User: The target is a non-specific serine/threonine protein kinase.

Target sequence: MPASVKAGSLKDPDVAELFFKEDPEKLFSDLREIGHGSFGAVYFARDVRTNEVVAIKKMSYSGKQSNEKWQDIIKEVKFLQRIRHPNSIEYKGCYLREHTAWVSGMFSCSSLPDDLLP

Starting minibinder: DDDDEDDDEDEDFLASILFFLIAAMIIKMLRRGVSSSRIIKAVKDFYKYVVKKFKEFAKEDDEDN

Predicted complex (target, then binder):
């Protein structure tokens, strides 16, 4: 049985590599919630290094049903990595902090590098 | 025989993902100066794409059964 079933477990290398080790609170500031539900909450935030506005999704896996929440987080991150629409996905980052997963997304309008534009 | 409420959890999961991705998409397009009508069309197209990919993703987990 894969050990990744336990909430917060990074024993499975395929799960562990989904998450960056950096502290997301140091990377993103000015979080402003734009929606929430049973899954967690979505925010706009500012990337501290680039000053760009990004979307952040926070998903808690603490408390009741934590193992199920953790599995849902893993499935979501794996699904997001499969999104390869030519004009839609440029960057994704996923981070863990204090029983919360932070997923950062920045939408791209190009499937090719900028050097192919005029 | 058509009692097939099989994935309420998937609907919540998909809605959450769609909200997140679409929010990121709209922000980027607004900052690029894309017109509202183009943003709406792009969002509709992306929505359909994500829903399709999610159904494919769920099928792979079932192995065609």
């Amino acid at each position: 049985m894969p050990a990744s079933v336990k909430a917060g477990s990074l024993k499975d290398p395929d799960v562990a590599e989904l998450f960056f080790k950096e502290d997301p609170e140091k990377l993103f500031s000015d979080l402003r919630e734009i929606g929430h539900g049973s899954f967690g909450a979505v925010y706009f935030a500012r990337d501290v290094r680039t000053n760009e506005v990004v979307a952040i999704k926070k998903m808690s896996y603490s408390g009741k049903q934590s193992n199920e929440k953790w599995q849902d987080i893993i499935k979501e991150v794996k699904f997001l990595q499969r999104i390869r629409h030519p004009n839609s996905i440029e960057y994704k980052g996923c981070y863990l902090r204090e029983h919360t997963a932070w997923v950062s997304g920045m939408f791209s309008c190009s499937s090719l590098p900028d050097d192919l534009l005029p | 025989d058509d009692d097939d409420e099989d994935d309420d959890e998937d609907e919540d999961f998909l809605a959450s993902i769609l909200f997140f991705l679409i929010a990121a998409m709209i922000i980027k397009m607004l900052r690029r100066g894309v017109s509202s009508s183009r943003i709406i069309k792009a969002v509709k197209d992306f929505y359909k794409y994500v829903v399709k990919k999610f159904k494919e993703f769920a099928k792979e987990d079932d192995e065609d059964n």

Expert: All structures and binding effects here are computed predictions, not measurements.

User: The first trial makes the binder replacements F19->E and F46->Y. F19 touches target I34, G35 and V42; F46 touches target H85 and S88. Is the binder likely to get stickier?

Expert: No, likely less sticky, so the starting design stays. Y46 keeps both partners, while E19 retains only target V42. Putting a charge against this nonpolar patch is the likelier problem.

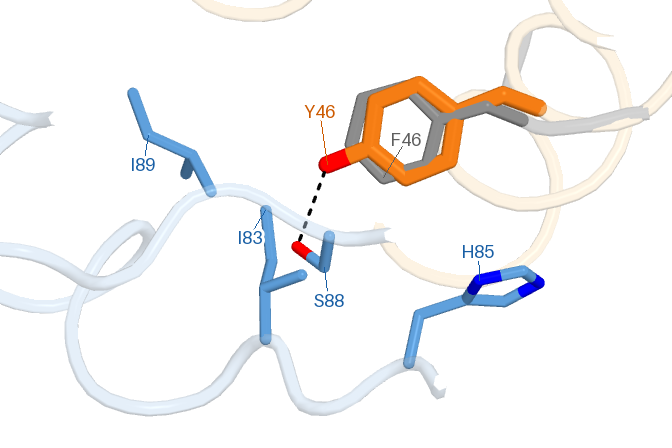
F46->Y near target H85 and S88, with the old side chain gray, the new one orange and target residues blue. Only one of the repeated predictions is pictured each time, with dashes for its possible hydrogen bonds; some don't hold up in repeat predictions, and the text doesn't count them.

User: Next come M25->L, I27->K and F46->N. M25 has no steady partner, I27 meets target F44 and V53, and F46 meets target H85 and S88. Is binding impaired?

Expert: Yes, predicted binding is severely impaired, and all three are dropped. No reliable bound arrangement emerges. Trading two hydrophobic contacts for polar side chains may be responsible.

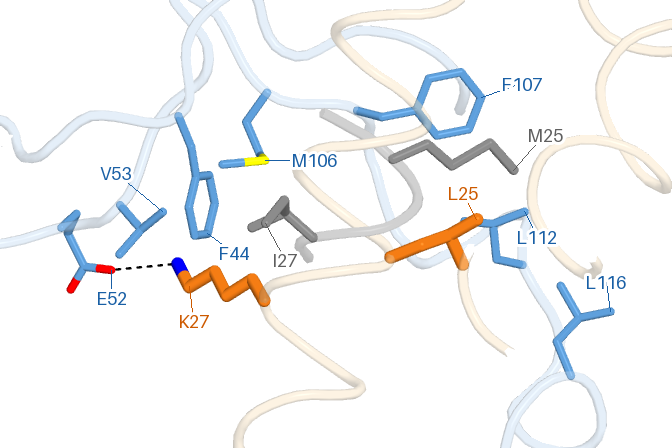
I27->K and M25->L with target F44, V53 and F107.

User: F13 lies against target K75 and E76, and K53 against target F79 and I83. Briefly, how do F13->V and K53->E change binding?

Expert: They boost predicted binding and are carried forward. V13 touches target D72, K75 and E76, while E53 keeps target F79 and forms a salt bridge with target R82. Binder S16 gains hydrogen bonds to target K57 and E76. The charge pairing probably helps, and the smaller valine may let the first helix settle better.

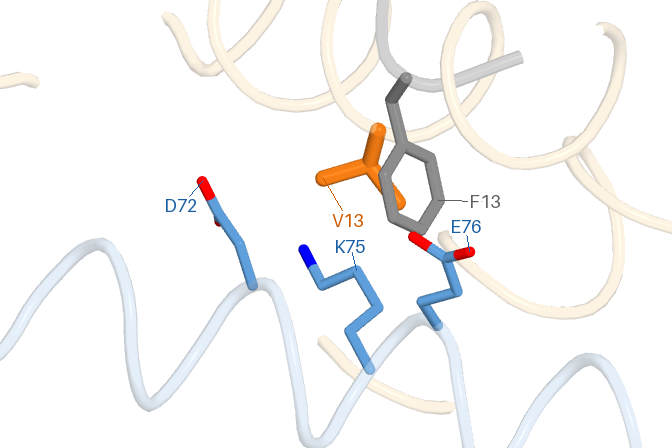
F13->V beside target D72, K75 and E76.

User: I27 now contacts target I34 and F44, and D61 grazes target K75. What's the effect of I27->L with D61->N?

Expert: Neutral, as modelled, so neither is kept. The contacts stay the same, suggesting that leucine can cover this hydrophobic patch too.

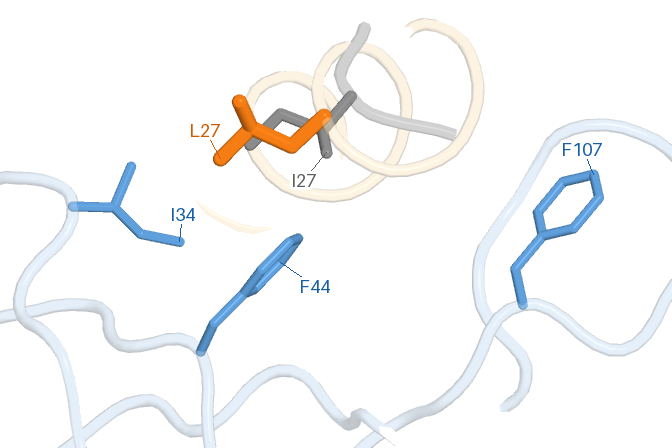
I27->L near target I34, F44 and F107.

User: V13 touches target D72, K75 and E76; S16 touches target F39 and hydrogen-bonds to K57 and E76; V50 rests on target F79. How's binding affected by V13->Y, S16->V and V50->L?

Expert: Very negatively in the prediction, and they are discarded. There is no dependable complex to inspect. Valine lacks serine's hydrogen-bonding hydroxyl, and all three replacements add bulk, so lost bonds or crowding could explain it.

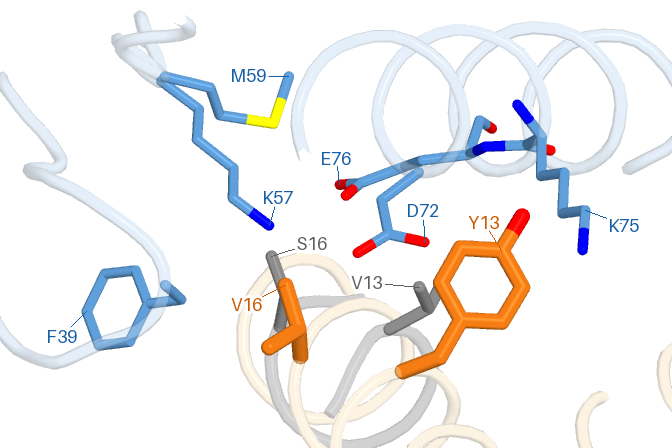
V13->Y and S16->V among target F39, K57, D72 and E76.

User: F20 sits among target V42, A55, K57, L80 and I89. Is the F20->Y variant a poorer binder than the best design so far?

Expert: No, it is predicted to be equivalent, and F20 stays. Tyrosine keeps those neighbors, adds target V103 and hydrogen-bonds to the backbone of target A55 and G105. Those bonds may only repay the cost of stripping water from its hydroxyl.

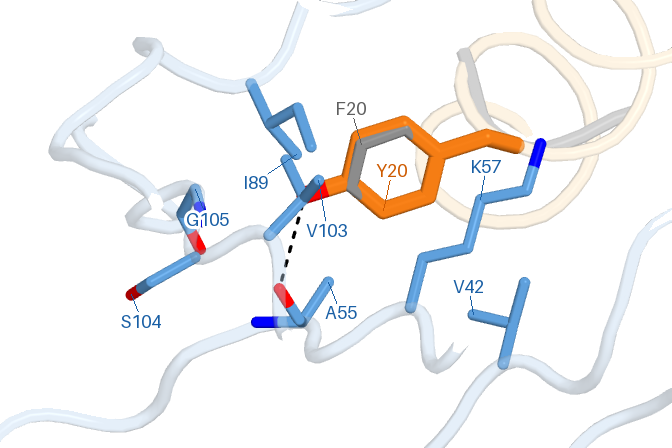
F20->Y with target A55, V103 and G105.

User: F19 contacts target G35, F39 and V42, and R32 contacts target L112. Are F19->P and R32->P likely to make the binder stickier?

Expert: No, likely less sticky; both are rejected. Neither proline holds a steady contact, and the binder shifts on the target. Proline cannot donate a backbone hydrogen bond, so it may also distort the first helix.

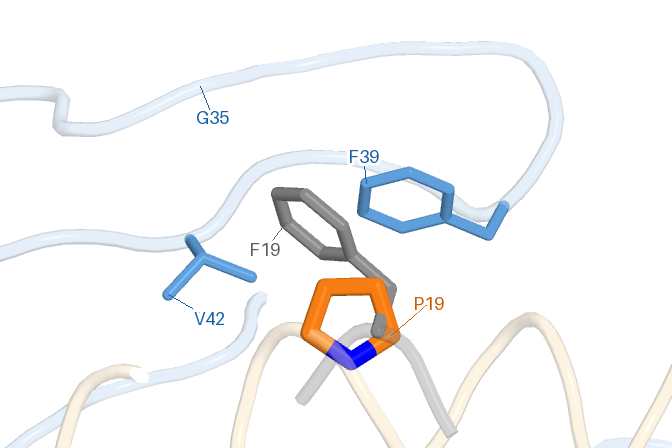
F19->P near target G35, F39 and V42.

User: S16 sits against target F39, K57 and E76, and V50 against target F79. Is binding impaired by S16->W with V50->F?

Expert: Yes, computed binding is heavily impaired, so neither stays. The binder has no credible placement. Tryptophan probably overfills the serine's polar site, though both trials changing S16 also enlarge binder position 50, leaving the blame uncertain.

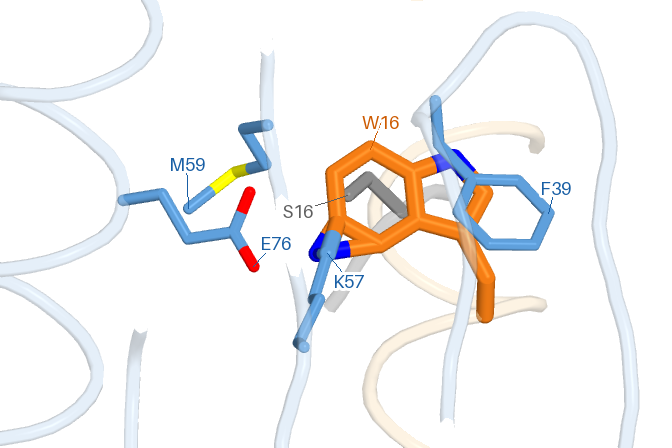
S16->W with target F39, K57, M59 and E76.

User: F20 occupies the pocket around target V42, A55 and L80, while R31 brushes target V53. Briefly, how do F20->E and R31->A change binding?

Expert: They erode predicted binding and are dropped. A31 has no steady partner. E20 touches target V42 and forms a salt bridge with target K57, but loses the other pocket contacts and approaches the target's negative E76. One ion pair seemingly cannot replace the buried ring.

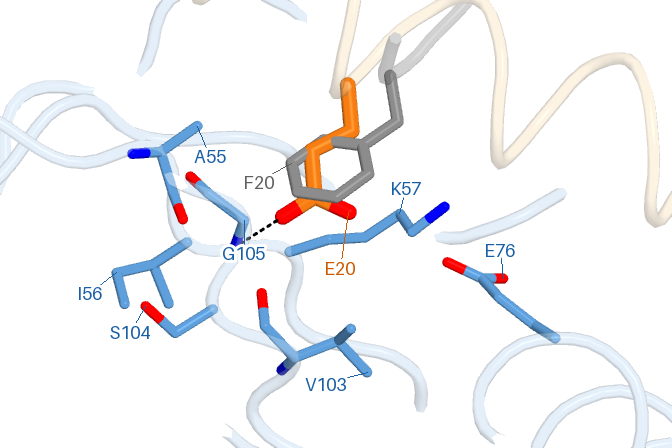
F20->E near target A55, K57 and E76.

User: K28 touches target F107 and hydrogen-bonds to target S111 and the P86 backbone; V50 touches target F79. What's the effect of K28->A with V50->I?

Expert: Neutral, by prediction, and neither is adopted. A28 keeps only target F107, while I50 reaches target F79 and I83. The lysine's hydrogen bonds may be worth little, or isoleucine may offset their loss.

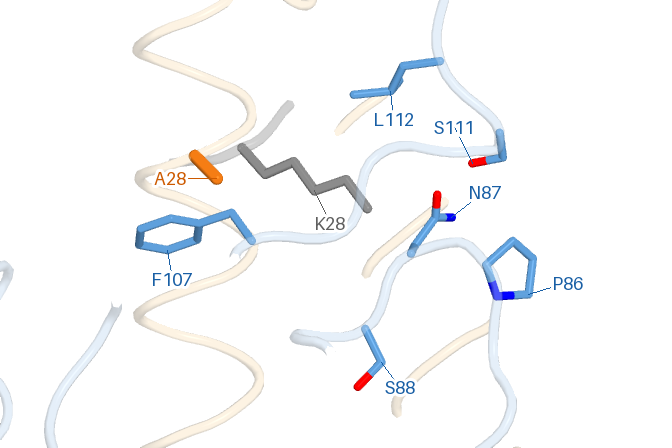
K28->A beside target P86, F107 and S111.

User: R32 meets target L112; Y49 meets target I83, H85 and the R84 backbone; F57 meets target K75, K78, F79 and R82. How's binding affected by R32->F, Y49->R and F57->H?

Expert: Very negatively, as computed; none is retained. No trustworthy complex is available to explain it. Plausibly the second helix loses important aromatic packing, and arginine is unwelcome near the target's positive R82 and R84.

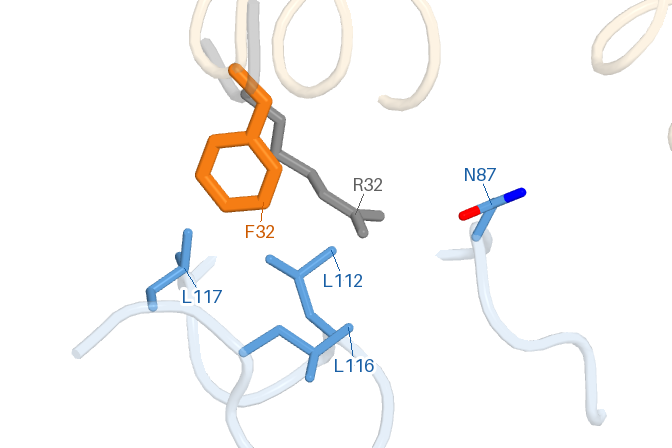
R32->F laid onto the earlier design's pose, near target L112, L116 and L117.

User: D12 has no lasting target contact. Is the D12->R variant a poorer binder than the best design so far?

Expert: No, it is predicted to bind better, and it is carried forward. R12 forms salt bridges with target E68 and D72. Binder A15 also gains target F39, and binder E9 no longer sits close to target E68. A long, positive side chain appears to suit this acidic helix face.

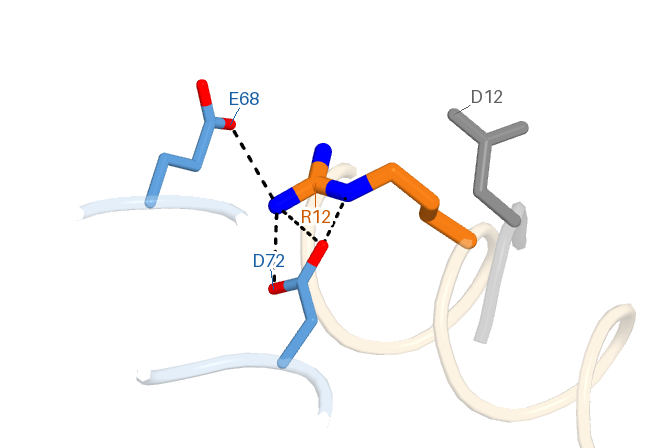
D12->R beside target E68 and D72.

User: R38 only skims target L117. Is R38->K likely to make the binder stickier?

Expert: No, binding is predicted to be unchanged, so R38 stays. Lysine makes no steady contact, but there is probably little to lose here.

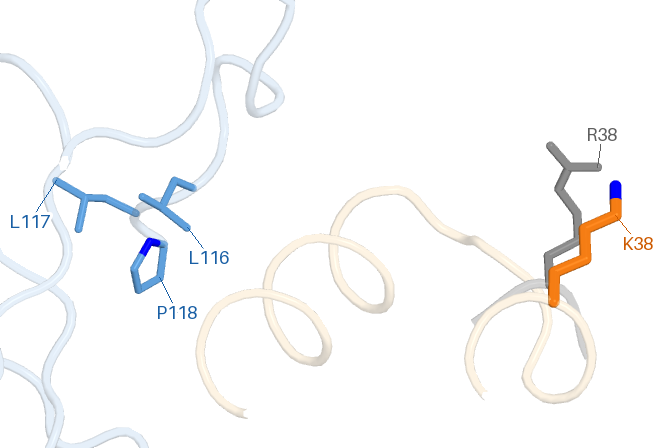
R38->K near target L116, L117 and P118.

User: I17 contacts target E76 and F79, and F46 contacts target H85 and S88. Is binding impaired by I17->T with F46->Q?

Expert: No, modelled binding is preserved, though neither is adopted. T17 touches target F79 and L80, Q46 hydrogen-bonds to target S88, and binder D61 gains a salt bridge with target K75. These polar interactions may compensate for the reduced hydrophobic surface.

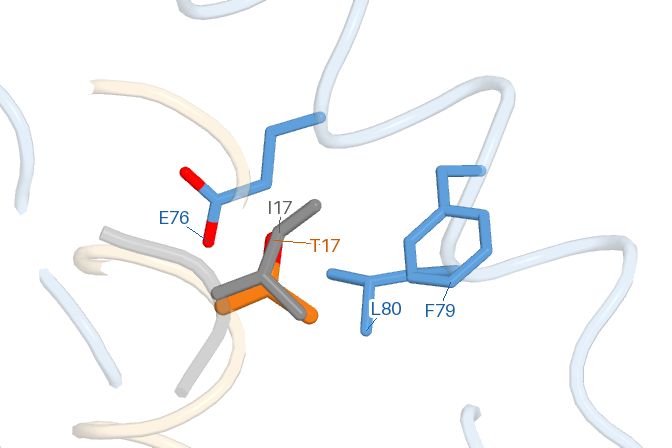
I17->T with target E76, F79 and L80.

User: F20 fills the pocket of target V42, A55, K57, L80, I89 and V103, and A24 touches target F107. Briefly, how do F20->I and A24->W change binding?

Expert: They are expected to erode it, and both are discarded. I20 keeps only target V42 and K57, while W24 reaches target V42, A55, I89 and G105. A ring supplied from one helical turn away apparently cannot substitute for F20.

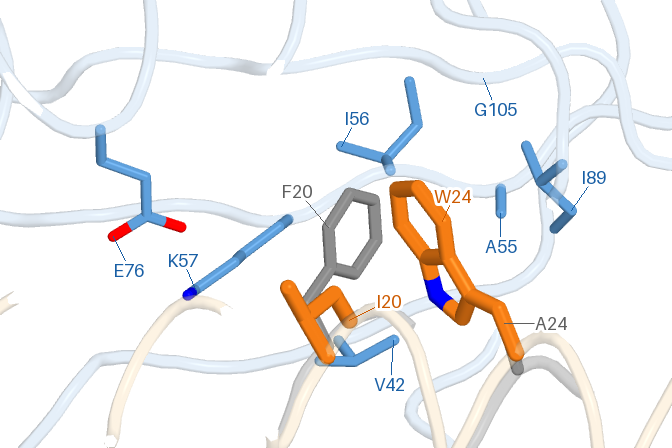
F20->I and A24->W among target V42, A55, K57 and I89.

User: E9 lies near the target's like-charged D72, F46 touches target H85 and S88, and D61 grazes target K75. What's the effect of E9->R, F46->L and D61->E?

Expert: Positive, as predicted, and all three are kept. R9 forms a salt bridge with target D72, L46 keeps both partners, and E61 brushes target K78. Turning repulsion into attraction is the likeliest reason, although this trial does not isolate it.

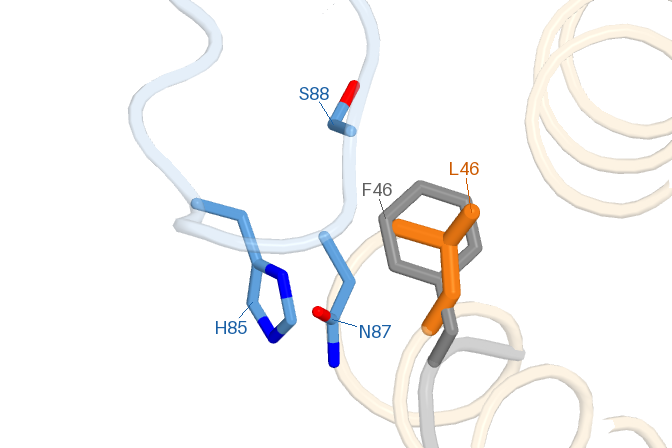
F46->L beside target H85, N87 and S88.

User: V13 contacts target D72, K75 and E76, and I27 contacts target F44. How's binding affected by V13->L with I27->V?

Expert: It isn't, really, in the prediction, so the best design so far stands. V27 keeps target F44 and L13 keeps target K75 and E76, but target D72 loses its contact with position 13 and its salt bridge with binder R12. Both positions seem to tolerate modest aliphatic changes.

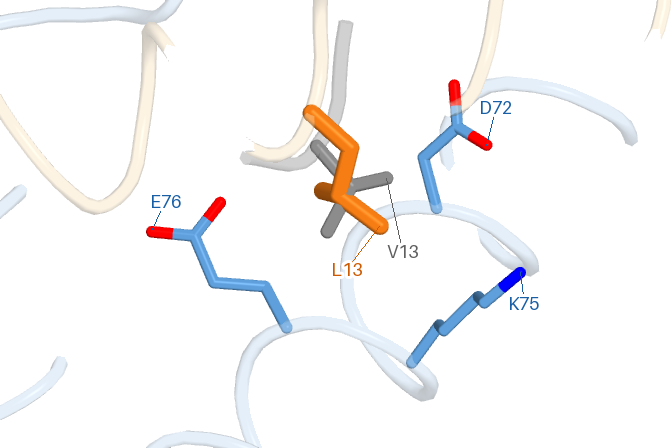
V13->L near target D72, K75 and E76.

User: M25 touches target N87 and F107, and K28 touches target F107. Is the variant with M25->A and K28->E a poorer binder than the best design so far?

Expert: No, it is a better binder as modelled, and both are kept. A25 only grazes its old partners, while E28 lies against target F44, F107 and L112. Binder M29 gains target L112 and P113, and binder R9 gains target K75. E28 makes no salt bridge, so a closer fit against the target loop may explain the gain, with neither replacement credited alone.

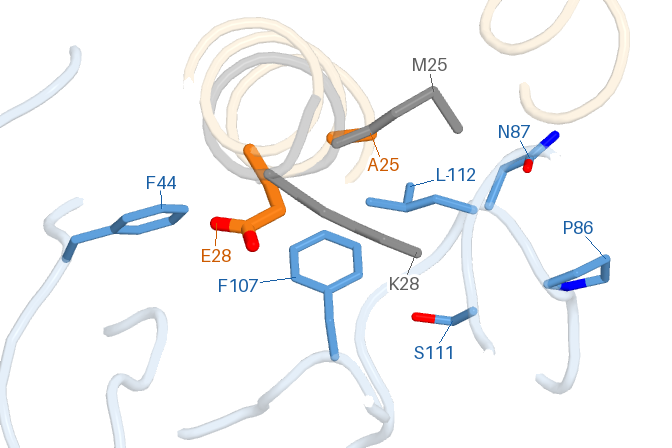
K28->E and M25->A with target F44, N87, F107 and L112.

User: Which design is best overall?

Expert: The one combining E9->R, D12->R, F13->V, M25->A, K28->E, F46->L, K53->E and D61->E. It is predicted to bind far better than the start, with a confidently modelled interface.

Final sequence: DDDDEDDDRDERVLASILFFLIAAAIIEMLRRGVSSSRIIKAVKDLYKYVVKEFKEFAKEEDEDN

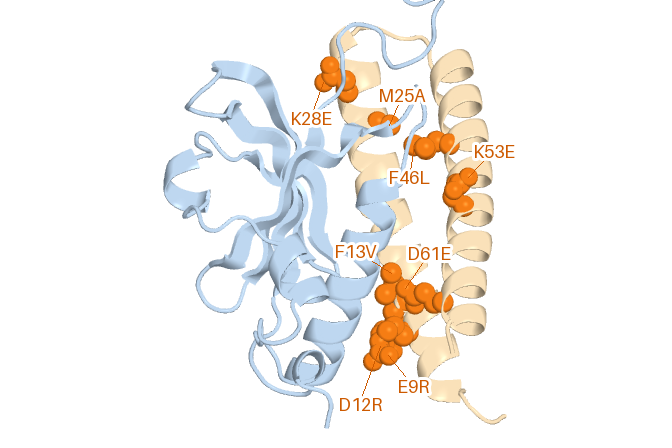
The whole final complex, with the target pale blue, the binder pale orange and side chains that differ from the start as orange spheres.

User: What does this target want from a binder?

Expert: The predictions favor a hydrophobic center on the binder's first helix: an aromatic ring at 20 in the pocket around target V42, A55 and L80, phenylalanine at 19, and aliphatic side chains at 13 and 27. Small, polar S16 appears suited to target K57 and E76. On the second helix, Y49, V50, F54 and F57 cover the surface around target F79 and I83, while position 46 is more forgiving.

Around that center, they favor complementary charges: arginines at binder 9 and 12 facing the target's E68 and D72 patch, and glutamate at 53 facing target R82. Alanine at 25 with glutamate at 28 suits the target loop around F107 and L112. Of these gains, only arginine at 12 is shown on its own.

The predictions argue against charge or proline at binder 19, losing the ring at 20, enlarging 16 and 50 together, making both 27 and 46 polar, and disturbing Y49 and F57, although each warning comes from replacements made in combination.